Mutating a nanobody against a bacterial thioredoxin

Target, a thioredoxin from Betaproteobacteria: MAIGYKTMPPQPPDYGSGPAVLEFGVDWCSHCRGAQESIGQVLGGVAGLAHYRIEDGPGRPLGRAFKIKRWPTLVFLHDGREVERLVRPVGVEPIREALDKALHPPAADDKAAAAL

Starting nanobody, numbered sequentially rather than by an antibody scheme: DVQLVESGGGSVQAGGSLRLSCAASGRTISDYRMAWFRQAPGKEREFVVAILVPLGWTSYADSVKGRFTISVDNAKDTVYLQMNSLKPEDTAVYYCAASELGWSDEDEIDYWGLGTQVTVSS

The two are predicted to dock like this:
């Protein structure tokens, strides 16, 4: 039973603008399989959501770049900025909360504006 | 740990073009979100563009869409900003910025360059 983790996500239609979810794992991971119902229930409820399943492992560049340590890990992005991540989420509630942050991120990057 | 050095700034007439470079040293940019910000005199610093380097995903401020293009050369650890159709309103100090991925607070800029002046005269 293959979940469908791929080594590289496709380029999204708007170059990564808006919400996206990167799900890191591998098809043989029991925690990944156990999470699929909750992930599908929440993320499948948003039409057109950029949800990419990325295969991770030793030497995989994306997993190393995002410092993935356990599977599954969901990284929630808006306009390429990570707004939340979940490690081995249980149930729908934490996934729903994280998705809401990707859909409705802070209006401005006040930290970057204030740093100078 | 990471040093960012901008170059390519200067003076140009409206309608002209400039290409900014940001050379990173100390660490590879392949694990970073790289960005350009700008600050005009008397104004708050504003976001211009970012690239999520491992994925090649970009995000542009509305004021520069269609005129500015960000790109990377991973082999040289360098980020470029091609600025076309420049307007006097683009006059500012331009700063290169870098954020490490995998941090819980991704809004935090970890490294800033010293900036390079861009002046667009009418």

All structures and binding outcomes here were predicted, not measured.

According to the prediction, W103G+D107G made the binder far better at holding the target. Both mutations lay in CDR3. The binder's W103 had only grazed the target's K67 and E82, and its replacement made no lasting contact. D107 had formed a salt bridge with the target's R81 but also sat near the target's D109, a like charge. G107 instead made a backbone-to-backbone hydrogen bond with the target's E82. Shedding bulk and charge may have let the loop settle closer, although neither mutation was tested alone. This variant became the incumbent, the best design so far and the base for further mutations.

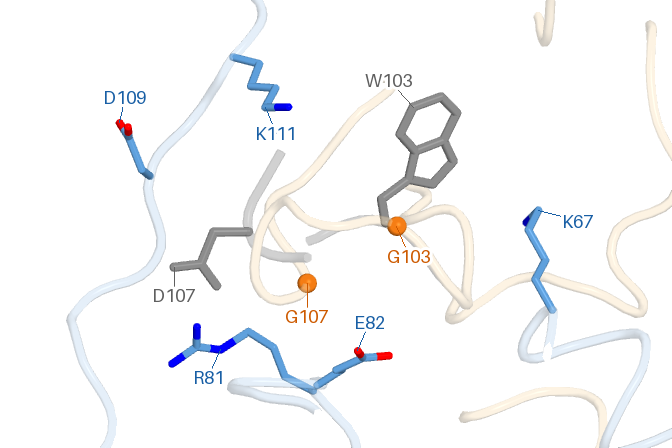
W103G+D107G near the target's K67, R81, E82 and D109, with old side chains in gray, new ones in orange and target residues in blue. Throughout, dashed lines are the polar contacts of just the one model drawn; the description keeps to bonds found in a majority of the models.

Within the binder, the P54S+L55I change greatly decreased predicted affinity. In CDR2, P54 had rested against the target's helical A65, and L55 against its P9 and L62. The variant could not be placed reliably on the target, so its contacts were unknown. Serine lacks proline's rigid ring, and isoleucine branches closer to the backbone than leucine, so either could have spoiled a close nonpolar fit.

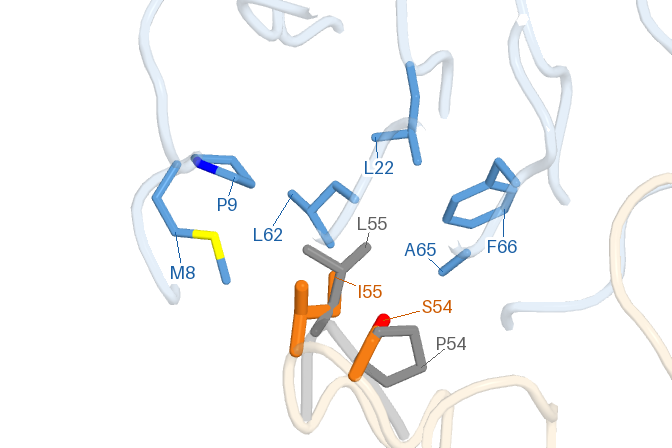
P54S+L55I laid onto the earlier design's pose, near the target's P9, L62, A65 and F66.

The G102P+D105Q variant was compared with the incumbent, and its predicted binding was judged far worse. The binder's G102 had lightly touched the target's F66, K67, E82 and R85, while D105 had no stable contact. No dependable binding mode emerged. Proline forbids many backbone angles open to glycine, making a distorted CDR3 a plausible but unproven cause.

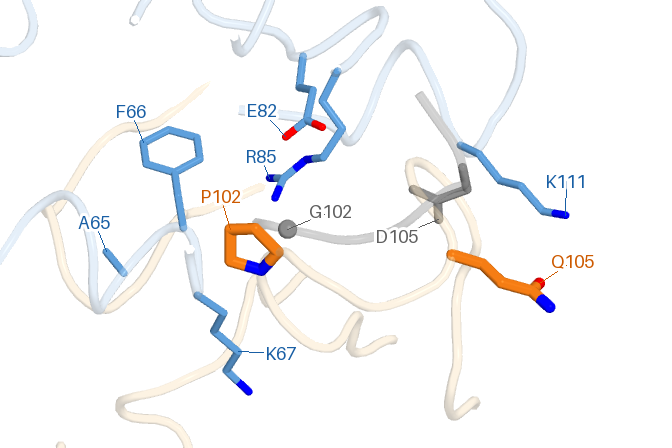
G102P+D105Q with the target's F66, K67, E82 and R85.

With the incumbent as the baseline, E106A+E108R raised predicted affinity. The binder's E106 had made a backbone hydrogen bond to the target's R81, touched its V83 and formed a salt bridge with its K101, but also lay near its acidic E84. A106 merely brushed the target's E82. At binder position 108, contact with the target's K111 gave way to a light touch on its D109. The framework residue F37 gained contact with the target's D110, while G107 lost its hydrogen bond. Making CDR3 less negative probably suited this acidic neighborhood enough to outweigh the lost bonds. Both mutations were carried forward.

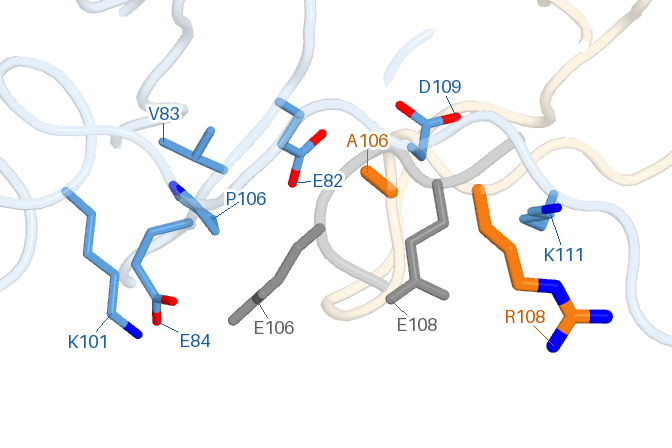
E106A+E108R among the target's E82, V83, E84, K101, D109 and K111.

Prediction placed W57R+G107R far below the incumbent. The binder's W57, in CDR2, had covered a largely hydrophobic patch formed by the target's Y15, A20, L22, Y52 and L77. G107 had skimmed the target's R81, E82 and D109. The new complex was too uncertain to interpret. Replacing a broad aromatic ring with a charge would be expected to suit that patch poorly, though arginine at 107 might also have crowded CDR3.

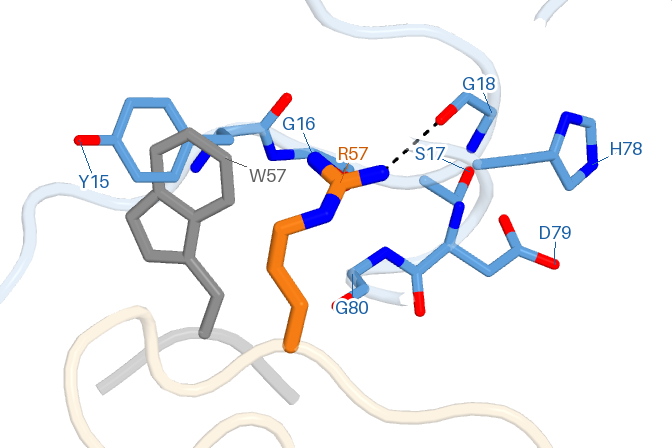
W57R near the target's Y15, G16, S17 and D79.

According to the prediction, P54E+S99D left the binder far worse at holding the target. P54 had touched the target's A65, whereas S99 in CDR3 had no regular partner, and the variant found no convincing position. Alanine offers nothing to compensate a nearby carboxylate. As with P54S, losing proline's shape and nonpolar surface may have mattered, but the accompanying mutation could also have been responsible.

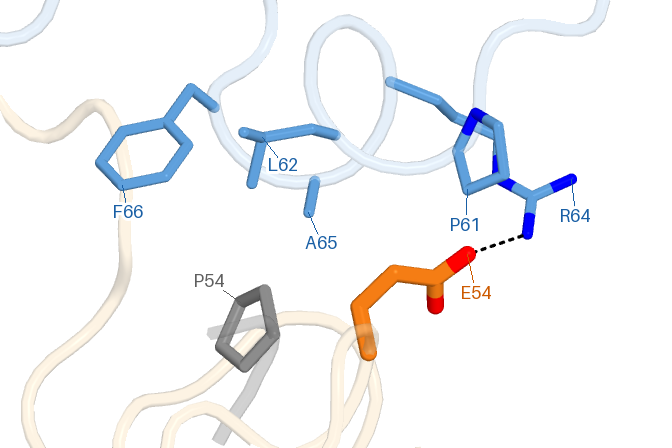
P54E beside the target's L62, R64, A65 and F66.

The L55Y+S59N change in the binder sharply decreased predicted affinity. L55 had nestled among the target's P9, L22, L62 and F66, and S59, also in CDR2, had leaned on the target's D79. No trustworthy arrangement was found for the variant. Tyrosine is longer and flatter than leucine and carries a hydroxyl, so it may have fitted this nonpolar cluster badly. The effect of asparagine could not be separated.

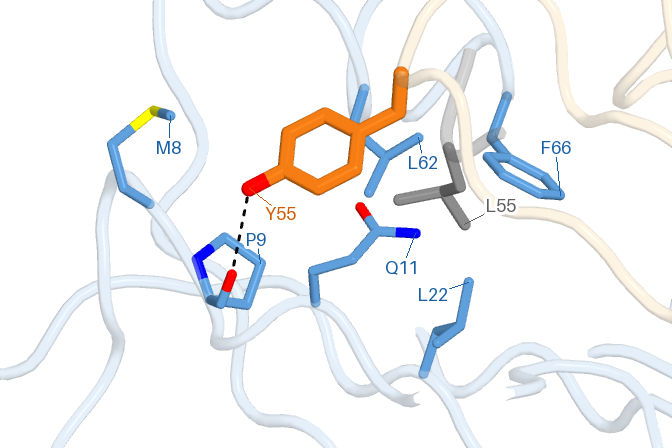
L55Y with the target's P9, L22, L62 and F66.

Set against the incumbent, L52Y+L101I was judged to bind far worse in the model. The binder's L52, in CDR2, had contacted the target's F66 and G80. Its L101, in CDR3, had also contacted F66 while making a backbone hydrogen bond to the target's K67. The variant's placement was unreliable. Since two leucines from different loops met the same aromatic ring, enlarging one and rebranching the other could have disrupted a shared fit.

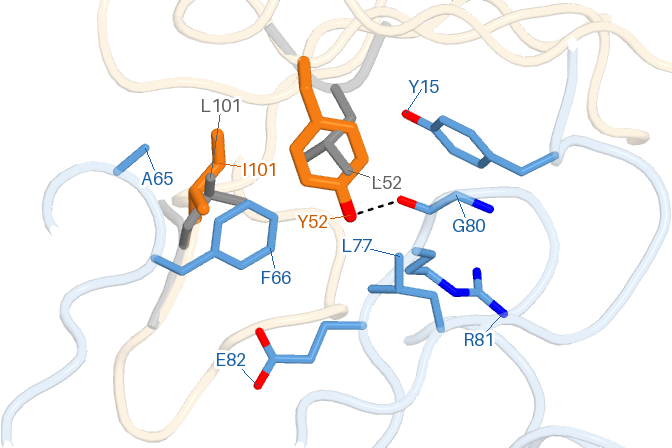
L52Y+L101I around the target's A65, F66, L77 and G80.

Relative to the incumbent, L101W+R108N lowered predicted affinity by a wide margin. It changed the binder leucine that met the target's F66 and K67, along with the arginine that brushed the target's D109. No credible complex was obtained. Tryptophan is hydrophobic, but its double ring may not have fitted where leucine did, and removing the positive charge may have added to the loss.

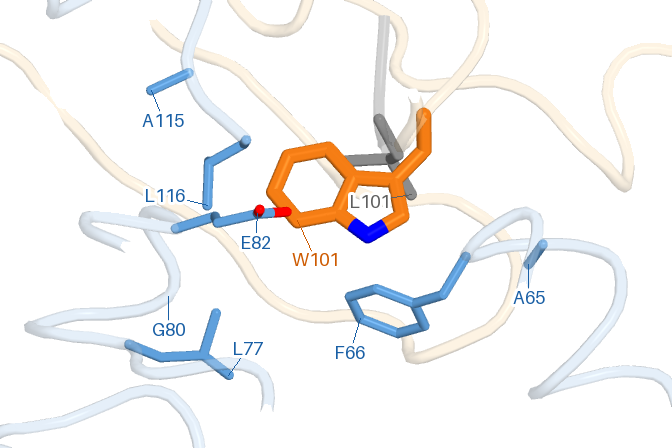
L101W near the target's A65, F66, L77 and E82.

The computed ranking put L55W+R108Y far below the incumbent. The binder's W55 kept leucine's contacts with the target's P9, L22 and L62, exchanged F66 for Y52, and formed hydrogen bonds involving backbone at the target's P9 and Q11. Y108 lay against the target's K111 rather than D109. The binder also shifted, its F37 losing the target's D110 and its L52 losing G80. New hydrogen bonds therefore did not guarantee improvement, perhaps because accommodating the larger rings disturbed the fit elsewhere.

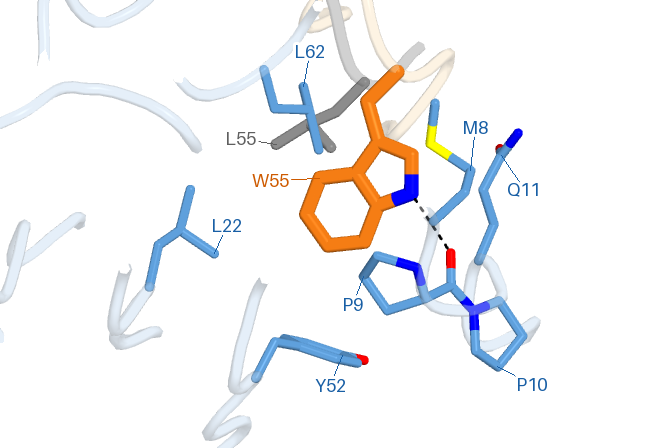
L55W among the target's P9, Q11, L22, Y52 and L62.

According to the prediction, I29L+S104A made the binder better at holding the target. Neither position, 29 in CDR1 or 104 in CDR3, made a persistent target contact before or after. Elsewhere, the binder's R108 closed onto the target's D109 and formed a salt bridge, while its D31 drew back from the target's A65. The mutated residues' own contacts did not explain the gain, which may have come indirectly through loop shape. The variant became the incumbent.

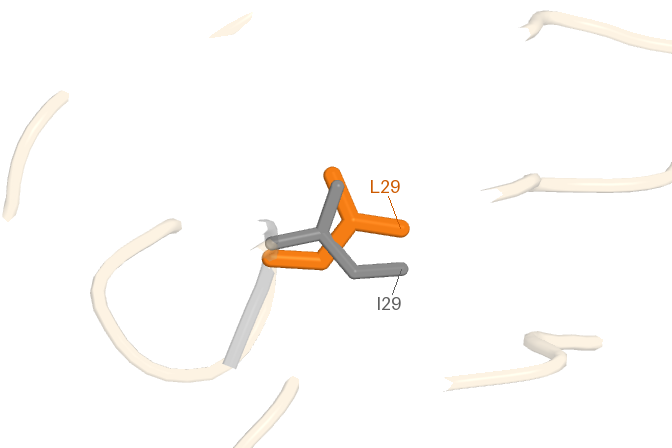
I29L, with no target residue close enough to be drawn.

Within the binder, the R108E+I109M change decreased predicted affinity. Restoring glutamate at 108 replaced the salt bridge to the target's D109 with a close approach of like charges, although E108 did touch the target's K111. The binder's I109 had grazed the target's D109, and M109 made no consistent contact. Repulsion was the likeliest explanation, in keeping with the earlier gain from E106A+E108R, though methionine's share was unknown.

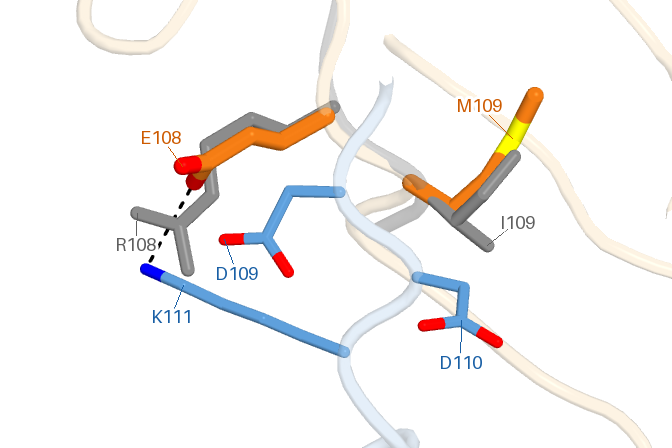
R108E+I109M beside the target's D109, D110 and K111.

The L101F+D105N variant was assessed against the incumbent, and its predicted binding was far worse. The binder's L101 had lain against the target's A65 and F66, with its backbone hydrogen bond to K67, while D105 had no steady partner. The model could not settle on a binding mode. Suspicion fell mainly on position 101, where phenylalanine, like isoleucine and tryptophan, kept the hydrophobic character but changed the shape.

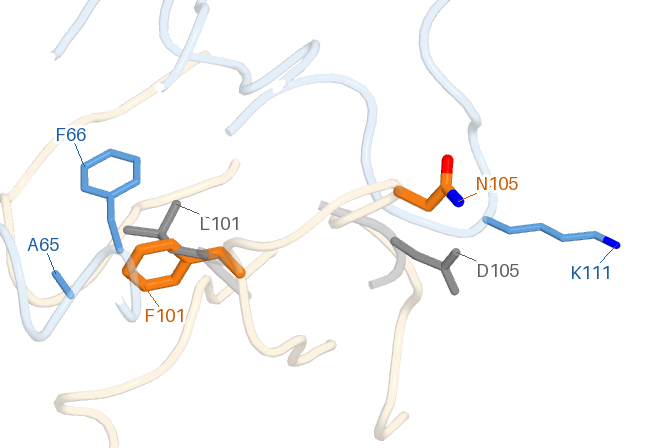
L101F+D105N with the target's A65, F66 and K111.

Taking the incumbent as the baseline, D31E+L52S greatly lowered predicted affinity. In CDR1, E31 made firmer contact with the target's A65 than D31 had. S52 gave up leucine's contact with the target's F66 and hydrogen-bonded to the backbone of its G80. The binder's L55 gained contact with F66, while R108 sat less closely against the target's D109. A small polar residue was probably a poor substitute for leucine beside an aromatic ring, even with a new hydrogen bond, although D31E was not cleared of a role.

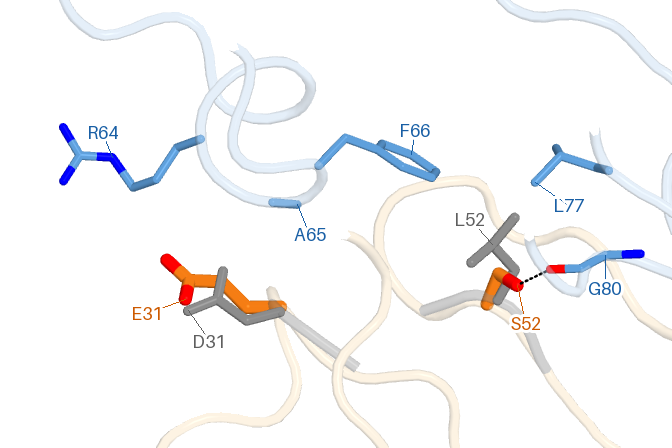
D31E+L52S near the target's A65, F66, L77 and G80.

Prediction ranked W57N+L101E far beneath the incumbent. The binder's W57 had spanned the target's G16, A20, L22 and Y52, and L101 had met its A65, F66 and K67. The variant had no well-defined position on the target. Two hydrophobic side chains became polar or charged at once, and either change could have left nonpolar target surface without a suitable partner.

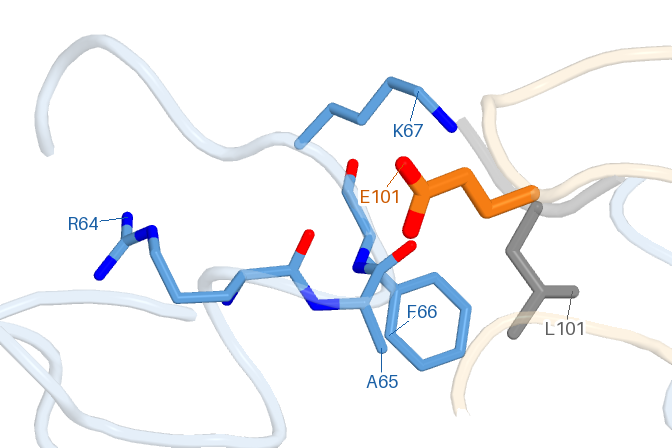
L101E laid onto the earlier design's pose, near the target's R64, A65, F66 and K67.

According to the prediction, L101E+G107E made the binder far worse at holding the target. The leucine beside the target's A65 and F66 again became acidic, as did the glycine that skimmed its R81 and E82. No reliable complex resulted. Basic target residues were nearby, but L101's hydrogen bond to K67 had involved backbone, which did not imply that a charged side chain belonged there. Glutamate at 107 may also have been repelled by the target's E82.

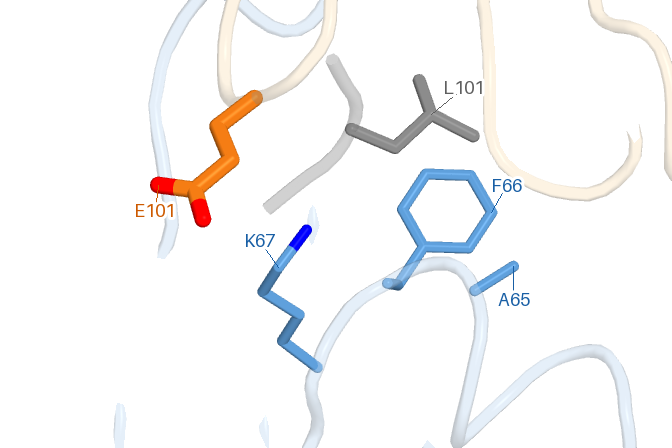
L101E laid onto the earlier design's pose, beside the target's A65, F66 and K67.

Within the binder, the D31T+T58S change left predicted affinity about the same. T31 rested more firmly on the target's A65 than D31 had, and S58 in CDR2 brushed the target's G16 and S17 just as threonine did. The binder's R108 lost its contact and salt bridge with the target's D109, suggesting that this bridge was dispensable or that its loss was offset. The incumbent was retained.

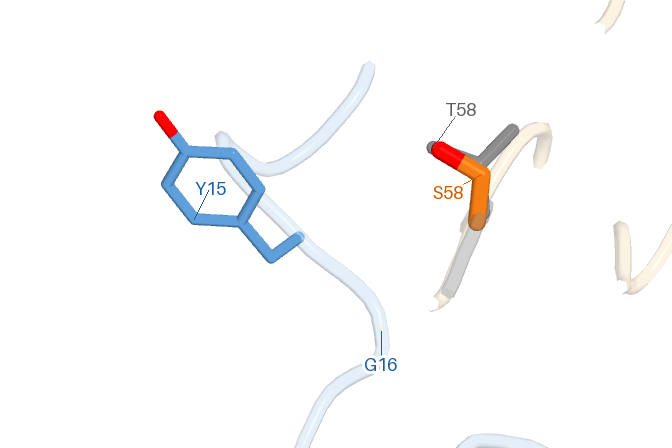
T58S next to the target's Y15 and G16.

The best design overall carried I29L+W103G+S104A+E106A+D107G+E108R. It ranked far above the starting nanobody in predicted binding, and its interface was modelled with confidence.

Final sequence: DVQLVESGGGSVQAGGSLRLSCAASGRTLSDYRMAWFRQAPGKEREFVVAILVPLGWTSYADSVKGRFTISVDNAKDTVYLQMNSLKPEDTAVYYCAASELGGADAGRIDYWGLGTQVTVSS

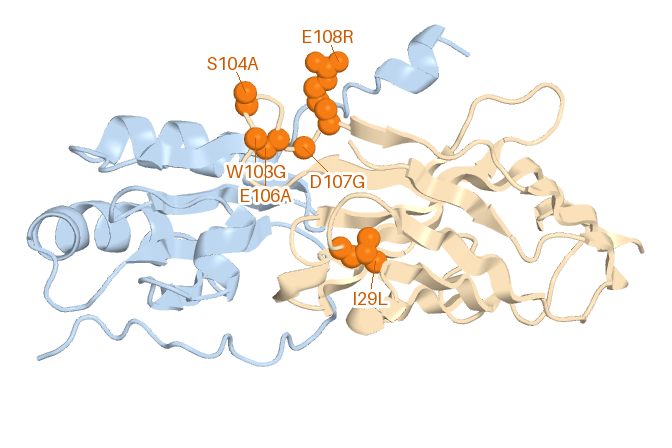
The final complex, with the target in pale blue, the binder in pale orange and side chains that differ from the start as orange spheres.

For this target, the predictions favor keeping a closely shaped hydrophobic core. The binder needs leucines at 52 and 101 against the target's F66, proline at 54 against L62 and A65, leucine at 55 against P9 and L62, and tryptophan at 57 over G16, A20, L22 and Y52. Every variant that altered one of these positions fared far worse, although mutations always came in pairs, so each individual preference is an inference. Around this core, the final model retains a salt bridge from the binder's E100 to the target's K67, hydrogen bonds from its R33 to the backbone of the target's D79 and G80, and contact between its framework W112 and the target's D110 and A112.

In CDR3, the predictions favor small, uncharged residues at 103, 104, 106 and 107, and arginine over glutamate at 108, opposite the target's D109. Leucine at binder position 29 accompanied a gain without touching the target, and modest changes at 31 and 58 were tolerated together. The predictions argue against acidic side chains facing the target's E82, E84 and D109, against restricting the binder's G102 or enlarging its G107, and against polar, bulkier or differently branched replacements in the hydrophobic core, even when they offer a new hydrogen bond.